# Designing a minibinder for uracil phosphoribosyltransferase

A tyrosine on a β-strand, met by two of the binder's helices, was the landmark of this site on uracil phosphoribosyltransferase from Delftia acidovorans. All structures and binding changes described here were computational predictions, not laboratory observations.

Target: MSTLHLIDHPLVQHKLTLMRRKEASTNSFRRMLGELSTLMAYEITRDMPLQDIEIETPLETMTGKVIDGKKLVLVSILRAGNGFLDGMLNVVPGARIGHIGLYRDPETLQPVEYYFKMPSEMEERDVLVVDPMLATGNSAAAAVARLKQLNPKSIKFMCLLAAPEGVATMQKAHPDVDIYTAAVDRQLDAHGYILPGLGDAGDRIFGTK

Starting binder: MSFQDRILELHDLAMSLKDPKDQVEVFKLIKKFLKENPGDEDADEEVEELIRFIRENYKFKNQ

A model of the two together, with the target as the first chain:
């Protein structure tokens, strides 16, 4: 059964609150998203395996511990998922980047893939799927289903905000995929927006209306 | 501009169309384009041609 991880660190909660404000500018929103992405990446990578290497300090040789960053793949659900990437790369600069582009078919209301680009050798990699918003969960579930076709070692999902509906969708479709979020808000509205939310994350990141 | 930035630009362009049916049509064009142009410098002219085609043939939300 998947686990919902609430990242409730005071700095994360503080910055999330400032990002929610309707007055936050595009620059401020984007800056704070980058900072939150770094902080959340710190928490999410807690279980990454370490390996030994031999290094030389200015004084002597020692055995140090490092991660193999290239074993982590950050998969952005376009467009808003790209807002997480720079902040996460600050913590794990060796991570590889994948992208999935989805749109909603207005007749079927289902996500449709228009772009899918992943690093090679996905079966050797741990995947972190990123999207600021887990609203209905349909895009996240579709992205994860598509990625499972490549048989990665593991898949986790990270968002900034989730609705209970989206969490339920993901847990039902992918009970083996843990979800990380800074908040679970009250509900979706009739149009699929998270309430109280922060508006449209893609528009706020990219300065569109 | 990186190839990924161009994909974001095409996505934004598609989402800025007024009619949702046109958005679907344009995403299908983008999908075909991306399959035919798997990314590099040579695609910049083709991306600009696709952007120009979309701007000339579809209605946008704010116009």
């Amino acid at each position: 059964m998947s686990t919902l991880h609430l990242i409730d660190h005071p700095l994360v909660q503080h910055k999330l609150t400032l990002m929610r404000r309707k007055e936050a500018s595009t620059n401020s929103f984007r800056r704070m998203l980058g900072e939150l992405s770094t902080l959340m990446a710190y928490e999410i990578t807690r279980d990454m395996p370490l390996q030994d290497i031999e290094i030389e300090t200015p004084l002597e040789t020692m055995t140090g511990k490092v991660i193999d960053g290239k074993k982590l793949v950050l998969v952005s659900i376009l467009r808003a998922g790209n807002g997480f990437l720079d902040g996460m790369l600050n913590v794990v600069p060796g991570a590889r980047i994948g992208h999935i582009g989805l749109y909603r078919d207005p007749e079927t209301l289902q996500p449709v893939e228009y772009y899918f680009k992943m690093p090679s050798e996905m079966e050797e990699r741990d995947v972190l799927v990123v999207d600021p918003m887990l609203a209905t969960g349909n895009s996240a579930a579709a992205a994860v289903a598509r990625l499972k076709q490549l048989n990665p070692k593991s898949i986790k999902f990270m968002c900034l905000l989730a609705a209970p509906e989206g969490v339920a969708t993901m847990q039902k479709a992918h009970p083996d995929v843990d979800i990380y979020t800074a908040a679970v808000d009250r509900q979706l509205d009739a149009h699929g927006y998270i309430l109280p939310g922060l508006g449209d994350a893609g528009d706020r990141i990219f300065g569109t209306k | 501009m990186s190839f990924q930035d161009r994909i974001l630009e095409l996505h934004d362009l598609a989402m800025s169309l007024k009619d949702p049916k046109d958005q679907v049509e344009v995403f299908k064009l983008i999908k075909k384009f991306l399959k035919e142009n798997p990314g590099d410098e040579d695609a910049d002219e083709e991306v600009e041609e696709l952007i120009r085609f979309i701007r000339e043939n579809y209605k946008f939300k704010n116009q």

That tyrosine was target Tyr114, contacted by binder His11, Phe27, Ile30, Lys31 and Leu34. The binder's first helix also reached target Arg79, His99 and Tyr115, while its second extended to target Tyr103 and Pro106. Each round mutated the current lead, the best design up to then, and was judged against it.

## The first helix, from target His99 to Arg79

Round 1 combined Gln4Ile with Asn37Phe and gave what was probably a poorer predicted binder, so the starting design stayed. Isoleucine replaced the glutamine's hydrogen bonds to target His99 and Tyr115 with nonpolar contact. Position 37 had no stable partner in either form, but binder Asp12 lost its salt bridge to target Arg79, a possible cost.

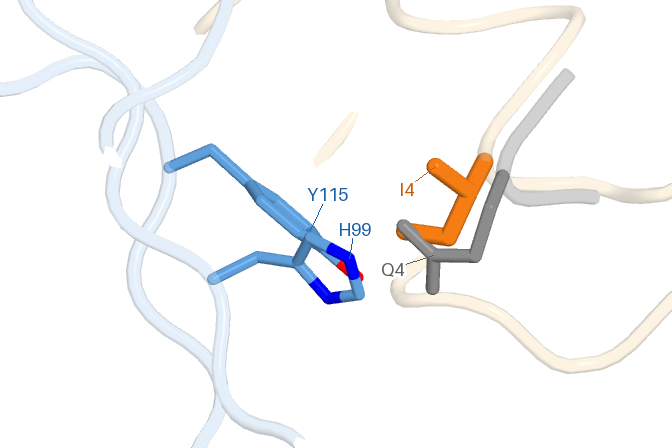
Gln4Ile is shown with the old side chain gray, the new one orange, and target His99 and Tyr115 blue. Here and below, any dashes link polar atoms that lie close in one sampled model; the description keeps to bonds found in a majority of the models.

In round 2, Gln4Ile with Ile7Val was expected to help, and this design became the current lead. Binder Ile4 lay against target Leu78 and His99, while the smaller Val7 still reached target Tyr115. Nonpolar packing may have suited this patch, although the outcome with Ile4 depended on the accompanying mutation.

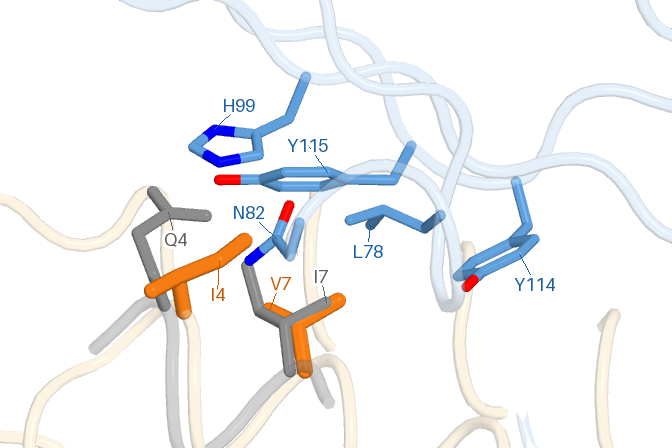
Gln4Ile and Ile7Val appear beside target Leu78, His99 and Tyr115.

Round 3 tried Leu8Gly and Lys31Gly, which were expected to hurt and were dropped. Binder Leu8 had covered target Leu78, Arg79 and Phe206, while Lys31 had rested on target Tyr114 and hydrogen-bonded to the Glu113 backbone. The glycines kept almost none of this, and their flexibility may also have destabilized the helices.

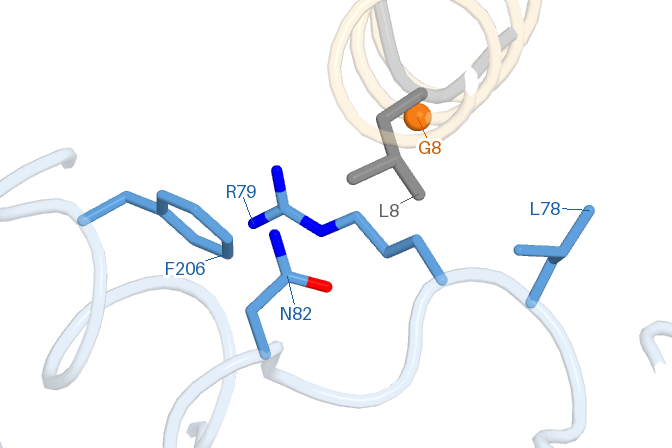
Leu8Gly is drawn with target Leu78, Arg79, Asn82 and Phe206.

## Both helices and the target's Pro106 loop

Leu8Tyr, Lys21Tyr, Val24Ala and Lys59Pro made a slightly better predicted binder in round 4, and all were kept. Binder Tyr21 leaned on target Pro106 and Glu107, where lysine had only grazed the loop. Tyr8 met target Leu78 and Asn82, Ala24 retained target Tyr103 and Pro106, and Pro59 made no lasting contact. Aromatic rings stack well on proline, a plausible but unisolated source of the gain.

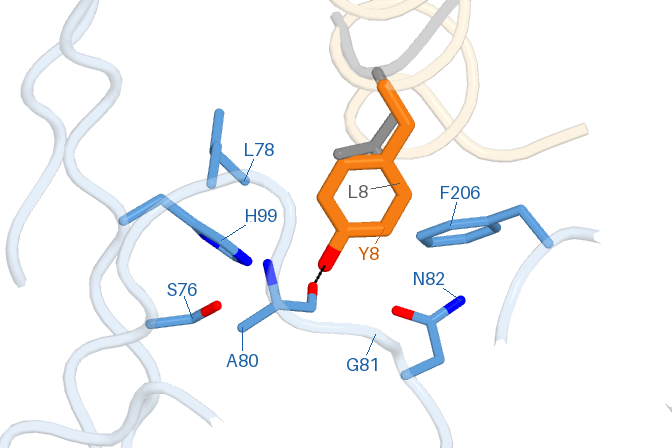
Leu8Tyr is shown among target Leu78, Gly81, Asn82 and His99.

Round 5, Tyr21Lys with Ala43Ile, was expected to hurt slightly and was not retained. The lysine only brushed target Pro106, and binder position 43 had no steady contact before or after. This suggested a modest contribution from the ring at 21.

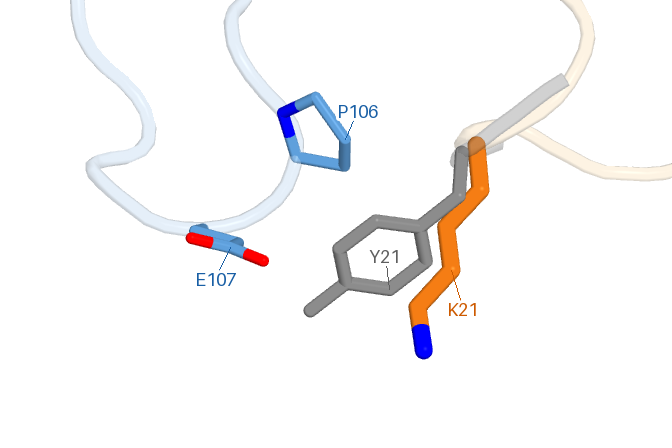
Tyr21Lys appears next to target Pro106 and Glu107.

Round 6 brought Phe3Tyr, Ile4Gln, Asp12Thr and Tyr21Leu, yielding a far poorer predicted binder that was discarded. Binder Tyr3 gained packing and Gln4 a hydrogen bond with target Tyr115. However, Thr12 offered target Arg79 a hydrogen bond in place of a salt bridge, Leu21 missed target Pro106, and binder Tyr8 left target Leu78. Several losses may have added up.

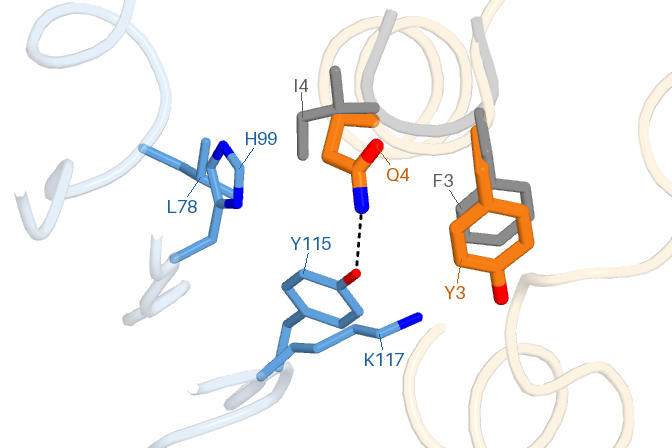
Ile4Gln and Phe3Tyr are drawn with target Leu78, His99, Tyr115 and Lys117.

Phe3Lys, Tyr8Leu, Tyr21Lys and Phe33Leu left predicted binding about the same in round 7, and the current lead stood. Binder Leu8 fitted against target Leu78, Arg79 and Asn82, Lys21 largely released the loop, and neither Lys3 nor Leu33 had a stable partner. A new salt bridge from binder Asp40 to target Lys117 may have offset the loss at the loop.

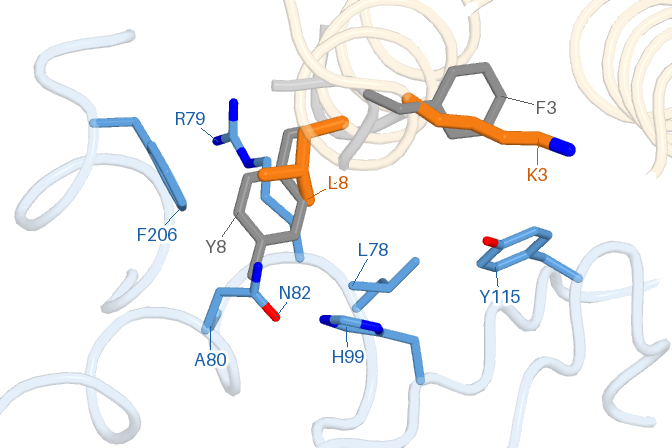
Tyr8Leu and Phe3Lys are shown with target Leu78, Arg79, Asn82 and Tyr115.

## Around target Lys117 and Arg79

Round 8 introduced Pro38Asp and Asp40Val, which were expected to help slightly and were carried forward. In this binder loop, proline had made only glancing contact with target Lys117, whereas Asp38 formed a salt bridge to it. Since position 40 had no steady contact in either design, the charge pair was the likelier explanation.

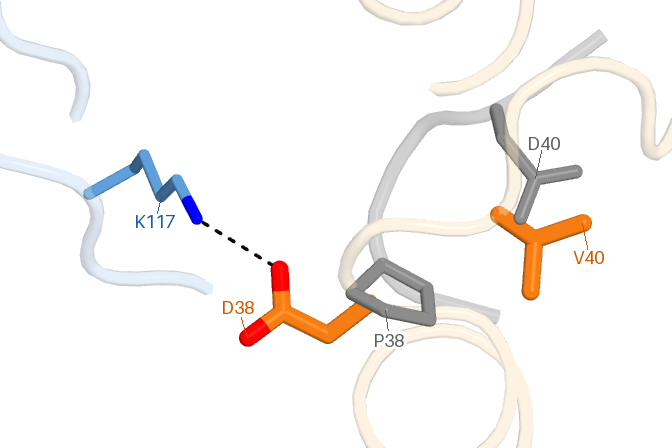
Pro38Asp and Asp40Val appear with target Lys117.

With Asp12Val and Ala24Phe, round 9 produced a poorer predicted binder, which was set aside. Phenylalanine added contact with target Asp105, but valine could not pair with the charge of target Arg79. Binder Tyr8 also lost its packing against target Leu78 and Asn82, so the cost may have lain along the first helix.

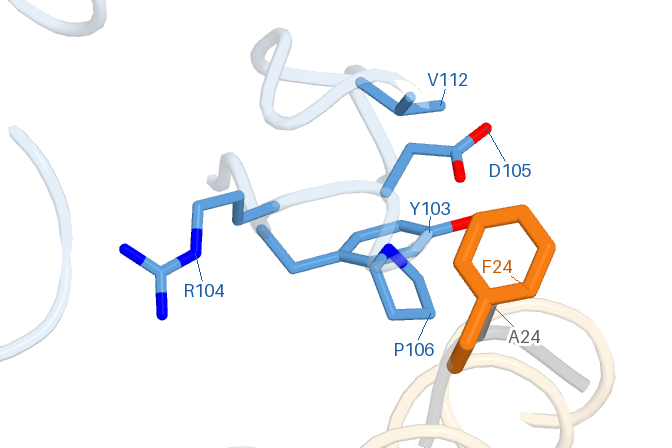
Ala24Phe is drawn beside target Tyr103, Asp105 and Pro106.

Round 10's Asp5Glu and Met15Glu were expected to make little difference and were not adopted. Position 5 still lacked a consistent partner, and binder Glu15 merely skimmed target Arg79. Placing an acid nearby was apparently not enough.

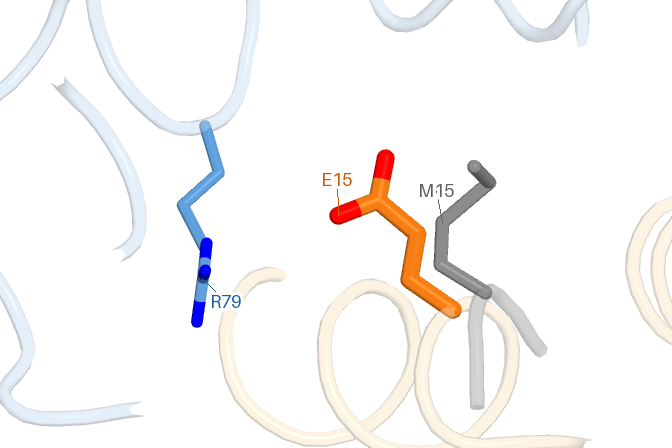
Met15Glu is shown near target Arg79.

## Across the face, from target Leu78 to Tyr115

Round 11 restored starting residues through Tyr8Leu, Tyr21Lys, Ala24Val and Asp38Pro, giving a far poorer predicted binder that was rejected. Leu8 could not make the hydrogen bond that Tyr8 by then formed with target Asn82. Lys21 lost the target loop, and Pro38 held target Lys117 by a backbone hydrogen bond instead of a salt bridge, while Val24 kept the same partners. The reversions at 8 and 21 had been tolerated in round 7, perhaps because Lys117 had an acidic partner there.

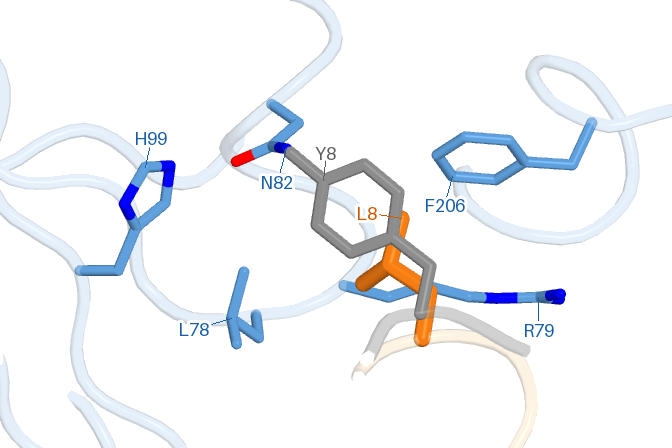
Tyr8Leu appears among target Leu78, Arg79, Asn82 and Phe206.

In round 12, Pro20Tyr and Leu34Phe were expected to hurt greatly, and neither was kept. Binder Pro20 had scarcely reached target Pro106, while Leu34 had nestled against target Tyr114 and Tyr115. The mutant could not be placed reliably on the target, so no new contacts were available to explain the result.

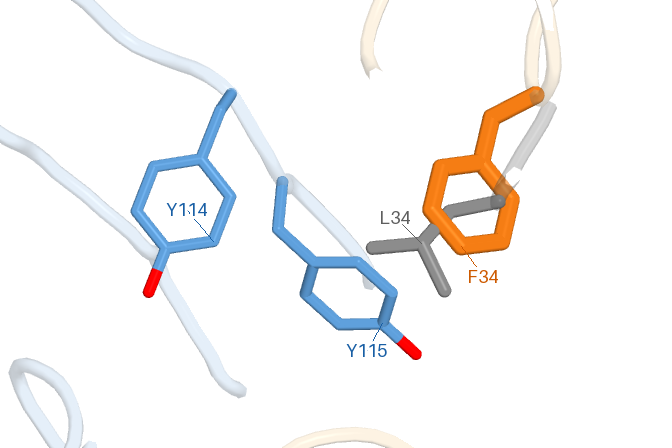
Leu34Phe is drawn with target Tyr114 and Tyr115.

Ile7 returned in round 13, where Val7Ile, Asp12Asn, Tyr21Glu and Leu34Ala gave a comparable predicted binder, leaving the current lead in place. Ile7 kept contact with target Tyr115, and neutral Asn12 lay along target Arg79 and hydrogen-bonded to it. Glu21 mostly lost the target loop, and Ala34 lost target Tyr114. The contacts did not explain why these losses were tolerated.

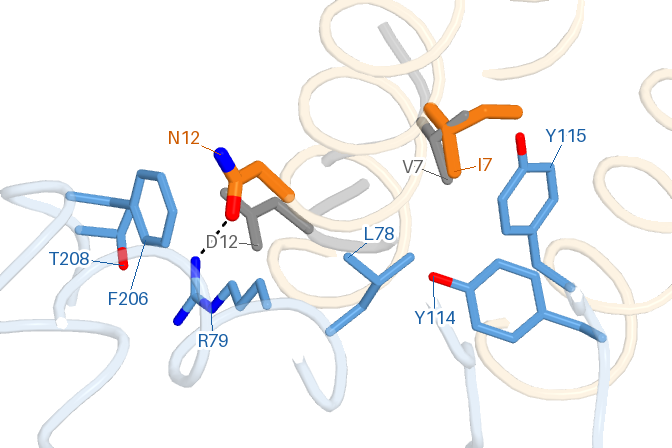
Val7Ile and Asp12Asn are shown with target Leu78, Arg79, Tyr114 and Tyr115.

Round 14 paired Asp12Trp with Pro20Trp, a combination that was expected to hurt and was dropped. Binder Trp20 spread over target Arg104, Pro106 and Leu109 and hydrogen-bonded to the Arg104 backbone. Trp12, however, exchanged the salt bridge with target Arg79 for contact with Thr208. As in round 9, added packing at the loop seemed not to compensate for releasing the arginine.

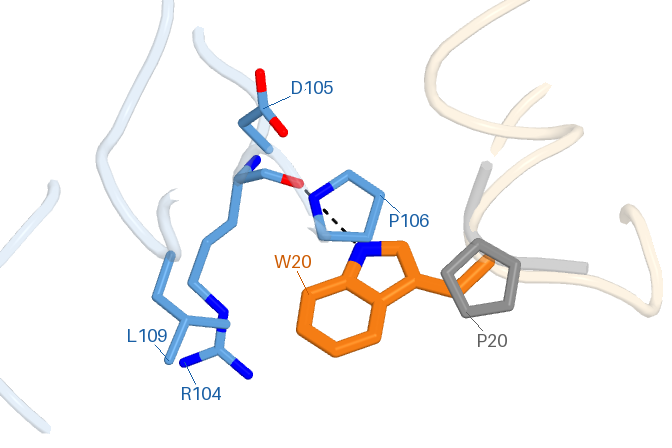
Pro20Trp appears beside target Arg104, Pro106 and Leu109.

## The whole interface

The best design came from round 8 and carried Gln4Ile, Ile7Val, Leu8Tyr, Lys21Tyr, Val24Ala, Pro38Asp, Asp40Val and Lys59Pro. It was a far better predicted binder than the start, with an interface modelled at moderate confidence.

Final binder: MSFIDRVYELHDLAMSLKDPYDQAEVFKLIKKFLKENDGVEDADEEVEELIRFIRENYPFKNQ

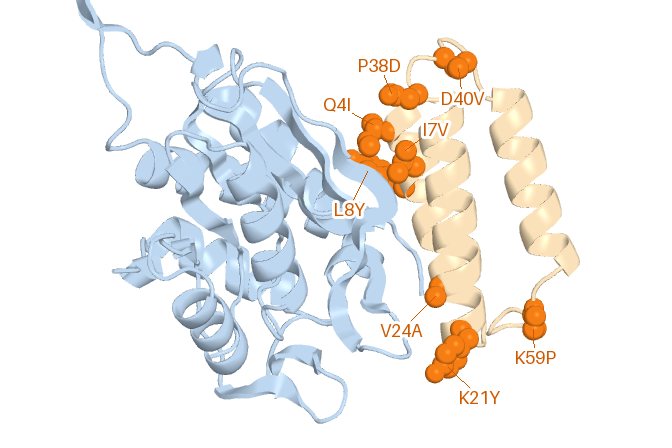
The final complex is shown with the target pale blue, the binder pale orange, and side chains that differ from the start as orange spheres.

The predictions favored a largely nonpolar face, with binder Ile4 and Val7 over the target's His99 and Tyr115 patch and a substantial side chain at 8 against target Leu78. Binder His11, Phe27, Ile30, Lys31 and Leu34 surrounded target Tyr114, though the first three were never varied. At the target's Pro106 loop, tyrosine at 21 was modestly preferred, alongside a small residue at 24.

They also favored partners for the target's positive charges: aspartate at 38 for Lys117, and aspartate or possibly asparagine at 12 for Arg79. The choices to avoid, each tested only in combination, were glycine at 8 and 31, hydrophobic residues at 12, and bulky aromatics at 20, 24 and 34.